Interviewer: The target is Right handed beta helix domain-containing protein, with this sequence: MRVIKNQTFDEERALYGSNQVEIVGCQFDGDADGESACKECSNLIVNDCYFNLRYPFWHNHTLSIKESTLTENCRAALWYSSDITIDNTSMLGIKALRECHHVKINDCTIQSPEFGWSVDDIEMN

The starting nanobody is: QVQLQESGGGLVQAGGSLRLSCAASGNILRYPMMGWYRQAPGKEREFVAGITRFGRTDYADSVKGRFTISRDNAKNTVYLQMNSLKPEDTAVYYCAVGRLSRFRDLGVINYWGQGTQVTVSS

Predicted starting complex, target first:
């Protein structure tokens, strides 16, 4: 499994199509204002990362997010995705989680208008 | 924008205790990391203790076992309980918040408080 540590990304489709990757201490923010970070990923592990750009994690399959922040600028995060575990994470953008399957959410802060539309098999603590 | 207000500093005898508080206000949810840092005269600012909104903590080796960091998420307040104080603990103590939990990397700190003086007399 490839590990990416302490990097800043602001381009469109940062890390597109990654498979069996862990990202640690990374920031998705900057002047390029790129959207769709981590689109079409599989077997992605996200730990202590900061997401401040639109539409992260579209079309993800087998995704683990922990101790991370999806700010209010992360509009429409986590669409069309499956086998998702989210722990100790803030999801503050509108329309987080749509058209998702098999979702576990533990100890998260959620302030997301229109959260969880069309989500199948969701467990929240 | 986040505003940080420290309190609880003062003069104390060696071996004594103090409790520092830092109240945070503003857009706090996007900054899960809170921490305490200190700067003695003529020295660089250094890490003391850090805590995330989720309860994970870290301490500088020089204070481990003597200082305890805690937070009250409902009040957006972080505390530093300082026991067994030594003259070497004399410094201005700064509250800080950040978007990442690399406590020991001061370059990732997003906001600093104004500082509160702690003076430990021998």
């Amino acid at each position: 499994m490839r590990v990416i540590k302490n990097q800043t990304f602001d381009e469109e489709r940062a890390l597109y199509g990654s498979n069996q990757v862990e990202i640690v201490g990374c920031q998705f923010d900057g002047d390029a204002d790129g959207e769709s970070a981590c689109k079409e990923c599989s077997n992605l592990i996200v730990n202590d990362c900061y997401f401040n750009l639109r539409y992260p994690f579209w079309h993800n399959h087998t995704l683990s997010i922990k101790e991370s922040t999806l700010t209010e600028n992360c509009r429409a995060a986590l669409w069309y995705s499956s086998d998702i575990t989210i722990d100790n994470t803030s999801m503050l953008g509108i329309k987080a989680l749509r058209e998702c399957h098999h979702v576990k959410i533990n100890d998260c802060t959620i302030q997301s208008p229109e959260f969880g539309w069309s989500v199948d098999d969701i467990e929240m603590n | 924008q986040v505003q940080l207000q420290e309190s609880g500093g003062g003069l104390v005898q060696a071996g004594g205790s103090l409790r520092l508080s830092c109240a945070a206000s503003g857009n706090i949810l996007r900054y899960p990391m809170m921490g305490w840092y200190r700067q003695a005269p003529g020295k660089e600012r250094e890490f003391v203790a850090g805590i995330t909104r989720f309860g994970r903590t870290d301490y500088a080796d020089s204070v481990k076992g003597r200082f305890t960091i805690s937070r009250d998420n409902a009040k957006n307040t972080v505390y530093l309980q300082m026991n067994s104080l030594k003259p070497e603990d004399t410094a201005v103590y700064y509250c800080a918040v950040g978007r990442l939990s690399r406590f020991r990397d001061l370059g990732v700190i997003n906001y600093w408080g104004q500082g509160t003086q702690v003076t430990v007399s021998s």

Designer: All the structures and binding changes discussed here are computational predictions, not observations.

Interviewer: Numbering each chain sequentially, what does methionine in place of the binder's Leu29, in CDR1, do?

Designer: By the model, binding is about as likely as before. Methionine rests against target Leu92 just as leucine does, so either greasy side chain seems to serve. The starting design stays as the parent, the one we build on.

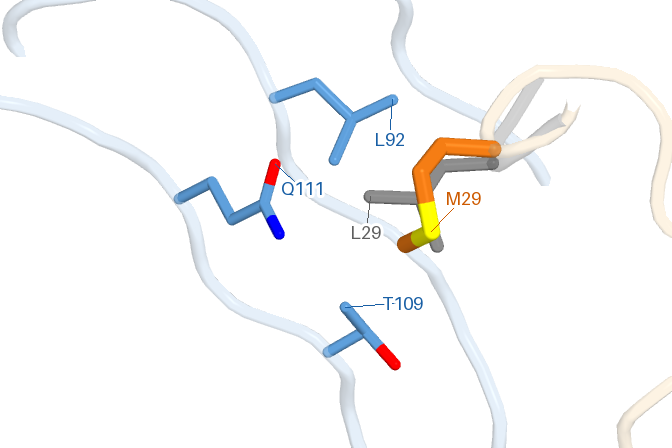
Methionine (orange) in place of binder Leu29 (gray), with target Leu92, Thr109 and Gln111 in blue. Dashes in these pictures mark polar contacts in a single prediction; the text counts only contacts that most of the models share.

Interviewer: What about serine in place of Leu29, asparagine in place of both Pro32 and Arg53, and glutamate in place of Arg104?

Designer: That variant is predicted more likely to bind and becomes the parent. Ser29 only grazes target Leu92, Asn32 lies loosely by target Asp48, Glu67 and Thr69, and Asn53 in CDR2 gives up arginine's hydrogen bond to target Ser90. Position 104 in CDR3 has no lasting contact either way. Elsewhere, binder Phe54 gains packing on target Cys108 and binder Leu100 on target Tyr50, while some other contacts lapse. No single mutation can take the credit.

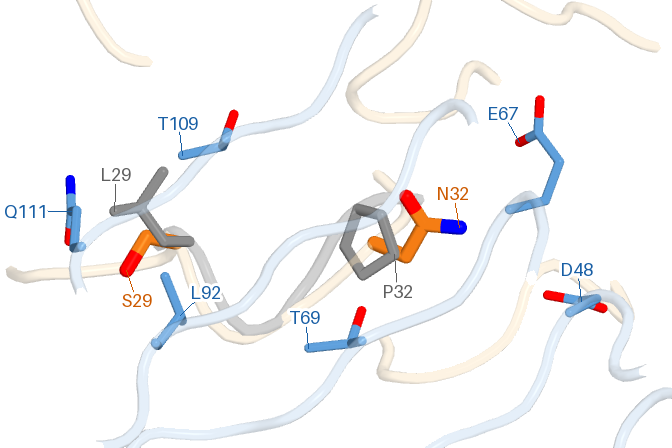
Serine and asparagine in place of binder Leu29 and Pro32, with target Asp48, Glu67, Thr69 and Leu92.

Interviewer: And leucine back in place of Ser29?

Designer: The model finds this more likely to bind, so it is the new parent. Leucine restores the packing against target Leu92, which a small polar serine hardly reaches. That suggests the previous variant gained despite its serine.

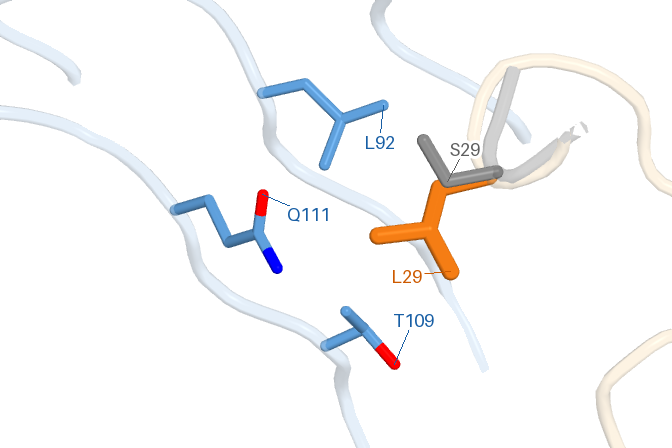
Leucine in place of binder Ser29, with target Leu92, Thr109 and Gln111.

Interviewer: Take arginine in place of Leu29, glycine in place of Arg30, aspartate in place of Arg56 and glutamine in place of Arg102.

Designer: Binding is far less likely, by the model, which cannot settle on how this variant sits. In the parent, Arg30 in CDR1 forms a salt bridge with target Glu72 and hydrogen bonds with target Tyr50 and Asn52. Arg102 in CDR3 hydrogen bonds to target Asn6 and the Gly25 backbone, while Arg56 in CDR2 lies near target Asp48 and Glu67. Lost bonds, the loss of leucine's packing and an acid placed near acids could all contribute.

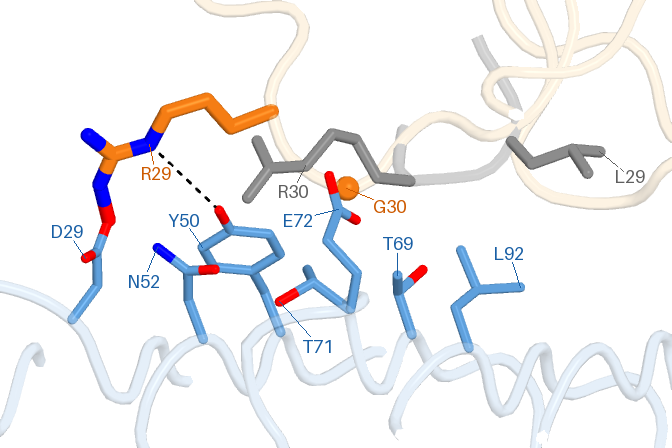
Glycine and arginine in place of binder Arg30 and Leu29, with target Tyr50, Asn52, Glu72 and Leu92.

Interviewer: How about tryptophan in place of Arg30, arginine in place of Asn32, tyrosine in place of Ser101 and serine in place of Arg102?

Designer: The predicted chance of binding falls steeply, and no reliable arrangement emerges. All four original residues hydrogen bond to the target in the parent, including Asn32 to the backbone of target Glu67 and Ser101 to target Asp48. The replacements probably disrupt that polar network, though their effects can't be separated.

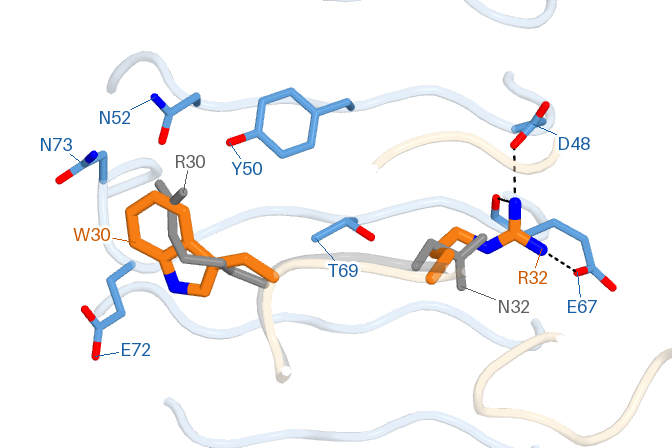
Tryptophan and arginine in place of binder Arg30 and Asn32, with target Tyr50, Asn52, Glu67 and Glu72.

Interviewer: In CDR3, what happens with tryptophan in place of Leu100?

Designer: It is much less likely to bind, according to the model. Leucine nestles against target Gly25, Cys49 and Tyr50. Tryptophan instead covers target Gly25, Cys26, Gln27 and Asp48, even adding hydrogen bonds to the target's backbone. But binder Arg30 loses its packing on target Glu72, and binder Arg102 its bond to target Gly25. The large ring may win its own contacts by displacing its neighbours.

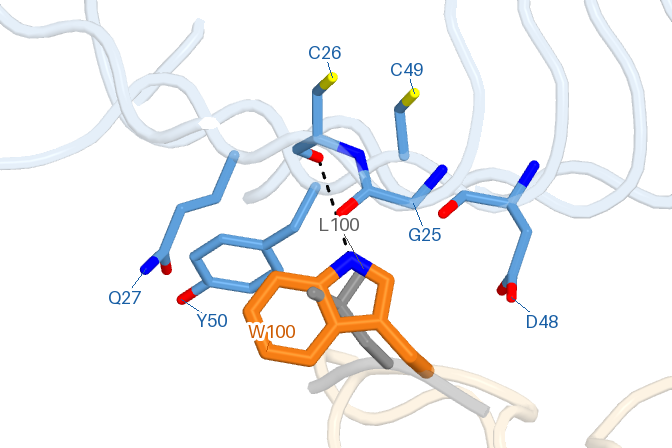
Tryptophan in place of binder Leu100, with target Gly25, Cys26, Gln27, Asp48, Cys49 and Tyr50.

Interviewer: And isoleucine in place of Met33, in CDR1?

Designer: This one is more likely to bind, by the model, and takes over as parent. Neither residue keeps a contact with the target, although binder Arg99 now packs against target Gln27. The branched side chain might influence how the loops sit, but its own contacts don't explain the gain.

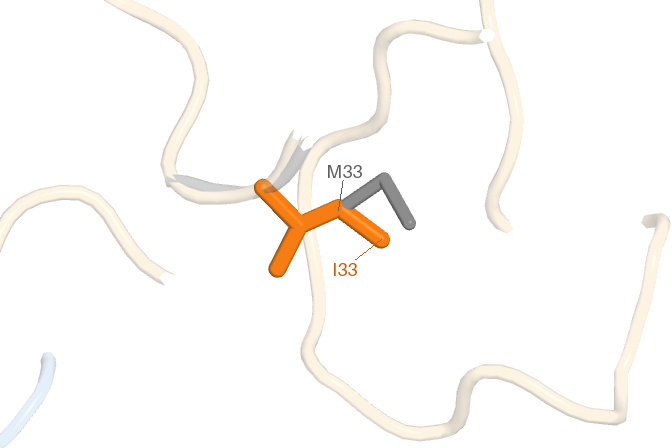
Isoleucine in place of binder Met33, with no target residue near enough to draw.

Interviewer: What about methionine in place of the neighbouring Asn32?

Designer: The model makes binding far less likely and offers no trustworthy placement. Asparagine sits lightly against target Asp48, Glu67 and Thr69. A longer, nonpolar side chain plausibly fits that acidic, polar patch poorly.

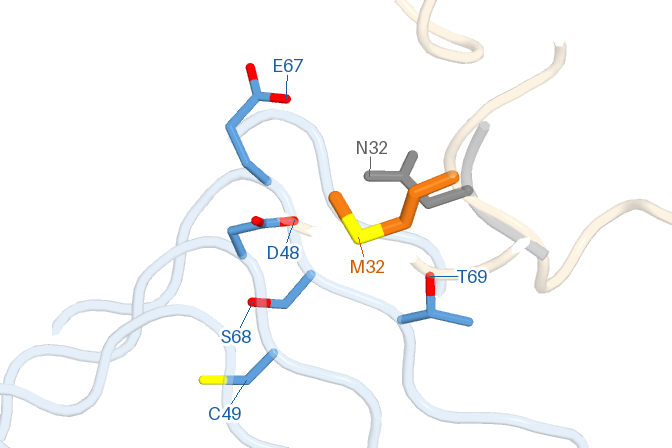
Methionine in place of binder Asn32, laid onto the parent's pose, with target Asp48, Glu67 and Thr69.

Interviewer: How does alanine in place of Leu100 fare?

Designer: Binding becomes much less likely in the prediction. Alanine merely brushes target Asp48 and abandons leucine's packing on target Gly25, Cys49 and Tyr50. A new hydrogen bond from binder Asn32 to target Thr69 doesn't compensate. Taken with tryptophan, this suggests a site that suits something of leucine's size.

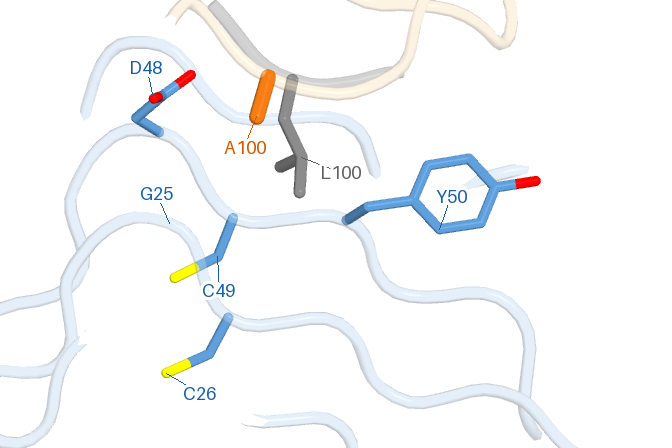
Alanine in place of binder Leu100, with target Gly25, Asp48, Cys49 and Tyr50.

Interviewer: And aspartate in place of Ser101, also in CDR3?

Designer: It is far less likely to bind, by the model, with no dependable pose. Serine hydrogen bonds to target Asp48 through both its backbone and its hydroxyl. Aspartate removes the hydroxyl donor and would set one negative charge against another, which is the likely trouble.

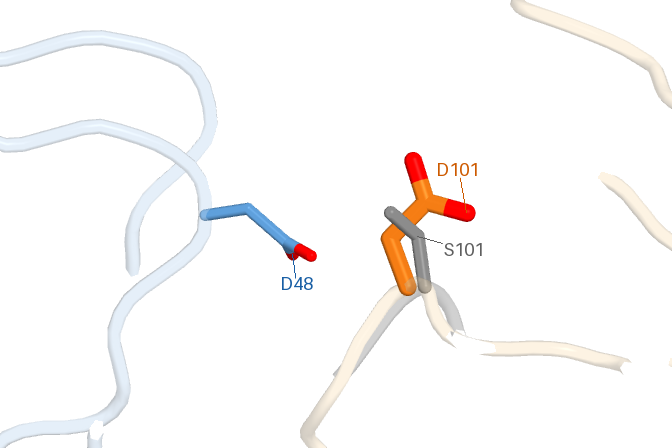
Aspartate in place of binder Ser101, laid onto the parent's pose, with target Asp48.

Interviewer: What does leucine in place of Arg30 do?

Designer: It sharply lowers the modelled likelihood of binding. Leucine still leans on target Thr71, but cannot form the salt bridge to target Glu72 or the hydrogen bonds to target Tyr50 and Asn52. CDR3 contacts shift too, with Leu100 leaving target Tyr50 for Gln27. Packing alone apparently can't replace arginine's charged tip.

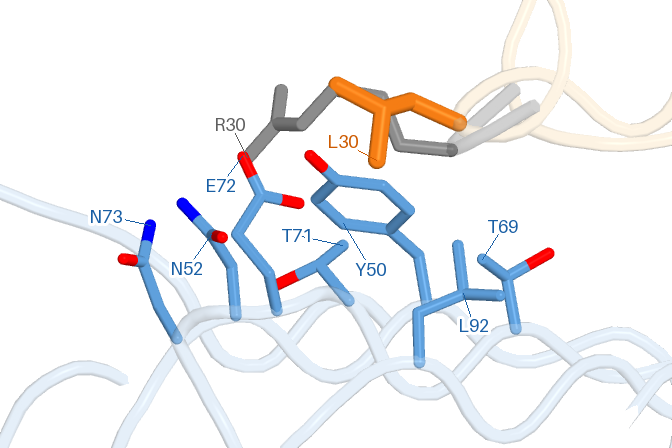
Leucine in place of binder Arg30, with target Tyr50, Asn52, Thr71 and Glu72.

Interviewer: Consider methionine in place of Ile33, leucine in place of Asn53, alanine in place of Ser101 and valine in place of Leu106.

Designer: The model rates that less likely to bind. Ala101 keeps the backbone hydrogen bond to target Asp48 but loses the side-chain one. Leu53 only skims target Ser90 and Thr109, and positions 33 and 106 make no lasting contact. The missing hydroxyl and the reversal of the helpful Ile33 mutation are both suspects, but this variant isolates neither.

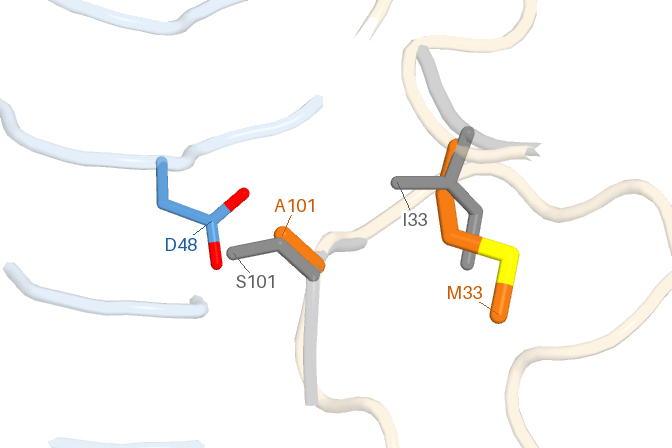
Alanine and methionine in place of binder Ser101 and Ile33, with target Asp48.

Interviewer: What about glycine in place of Arg30 on its own?

Designer: It comes out less likely to bind in the model. Arginine's salt bridge and hydrogen bonds vanish, leaving faint contact with target Tyr50, Thr69, Thr71 and Leu92. That again points to the charged tip, though the contacts don't make clear why glycine costs less than leucine.

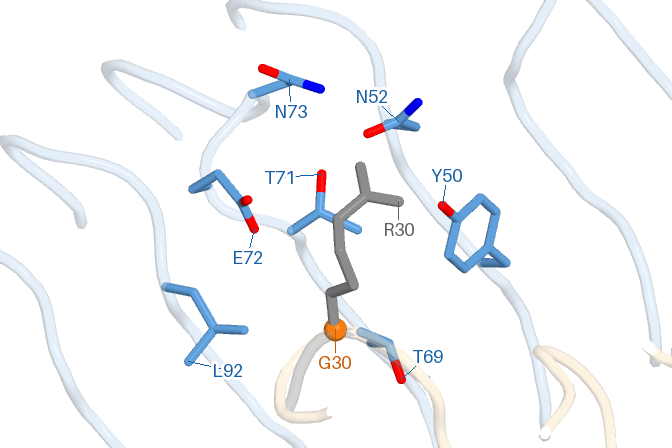
Glycine in place of binder Arg30, with target Tyr50, Asn52, Thr71 and Glu72.

Interviewer: Suppose we have tyrosine in place of Leu29, threonine in place of Asn32, asparagine in place of Thr52 and methionine in place of Arg99.

Designer: Then predicted binding is far less likely, and the variant's position on the target is uncertain. In the parent, Arg99 in CDR3 hydrogen bonds to target Gln27 and lies against target Tyr50, and methionine can't reproduce that bond. Tyrosine might also crowd leucine's place by target Leu92, Thr109 and Gln111, while positions 32 and 52 both border target Glu67. Any of these could matter.

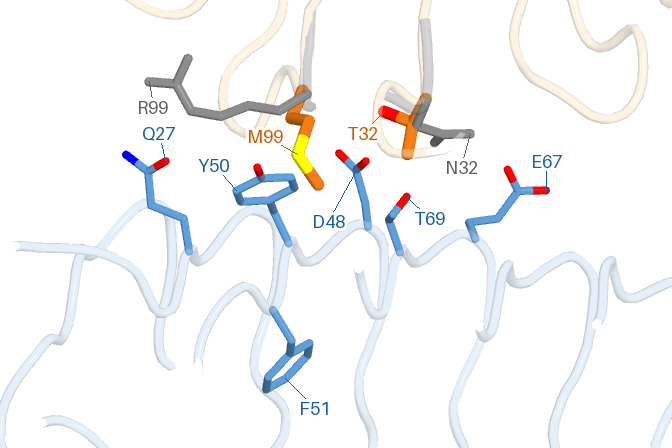
Methionine and threonine in place of binder Arg99 and Asn32, laid onto the parent's pose, with target Gln27, Asp48, Tyr50 and Glu67.

Interviewer: And histidine in place of Asn32?

Designer: By the model, it is much less likely to bind, and no convincing complex forms. Histidine is polar, so polarity alone seems insufficient beside target Asp48, Glu67 and Thr69. Both it and methionine are larger than asparagine, which suggests limited room.

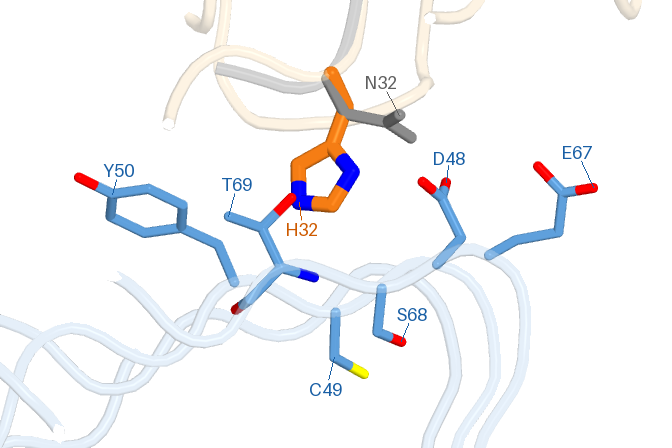
Histidine in place of binder Asn32, laid onto the parent's pose, with target Asp48, Glu67 and Thr69.

Interviewer: In CDR2, how does glycine in place of Asn53 do?

Designer: The computed likelihood of binding drops. Asparagine's light touch on target Ser90 disappears, as does binder Arg99's packing on target Gln27. Glycine may loosen the loop, but such small contact changes leave the reason open.

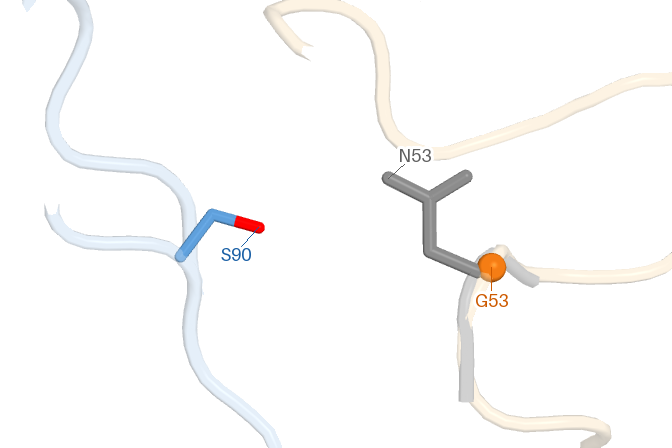
Glycine in place of binder Asn53, with target Ser90.

Interviewer: What about serine in place of Asn27, alanine in place of Tyr31, leucine in place of Asn53 and asparagine in place of Arg99?

Designer: That variant is far less likely to bind, by the model, which can't place it reliably. In the parent, the first three only brush target Glu72, Tyr50 and Ser90, respectively, whereas Arg99 engages target Gln27 and Tyr50 closely. Asparagine may be too short to do the same, but the other mutations could share the blame.

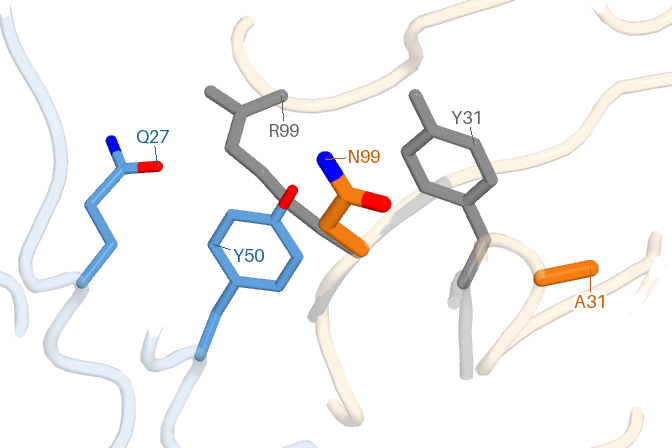
Asparagine and alanine in place of binder Arg99 and Tyr31, laid onto the parent's pose, with target Gln27 and Tyr50.

Interviewer: Which design comes out best overall?

Designer: The parent with asparagine in place of Pro32 and Arg53, isoleucine in place of Met33 and glutamate in place of Arg104. The model finds it far more likely to bind than the start and is confident about its interface. Its sequence is: QVQLQESGGGLVQAGGSLRLSCAASGNILRYNIMGWYRQAPGKEREFVAGITNFGRTDYADSVKGRFTISRDNAKNTVYLQMNSLKPEDTAVYYCAVGRLSRFEDLGVINYWGQGTQVTVSS

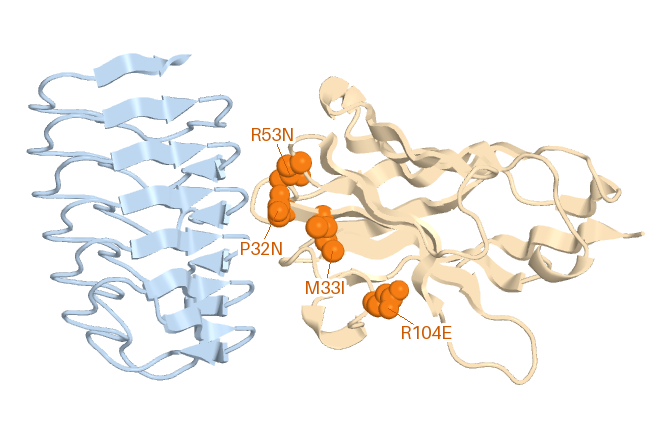
The whole final complex, with the target pale blue, the binder pale orange and the side chains that differ from the start as orange spheres.

Interviewer: So what does this target want from a binder?

Designer: The predictions favor an interface carried mainly by CDR1 and CDR3, mixing long hydrogen-bonding side chains with snug hydrophobic ones. Binder Arg30 reaches target Glu72, Tyr50 and Asn52, and a small hydroxyl at binder position 101 meets target Asp48. Leucine at 100 fits against target Gly25, Cys49 and Tyr50, and leucine or methionine at 29 covers target Leu92.

The favored design also keeps Arg99 on target Gln27 and Tyr50, Arg102 on target Asn6 and Gly25, and Phe54 in CDR2 on target Asn88, Thr89 and Cys108. The evidence there is thinner, since those arginines change only alongside other mutations and Phe54 is never varied. Among the supporting binder positions, the model prefers asparagine at 32 and 53 and isoleucine at 33.

It disfavors removing Arg30, adding bulk at 32, going much larger or smaller than leucine at 100, using glycine at 53, and placing an acid at 101 opposite target Asp48.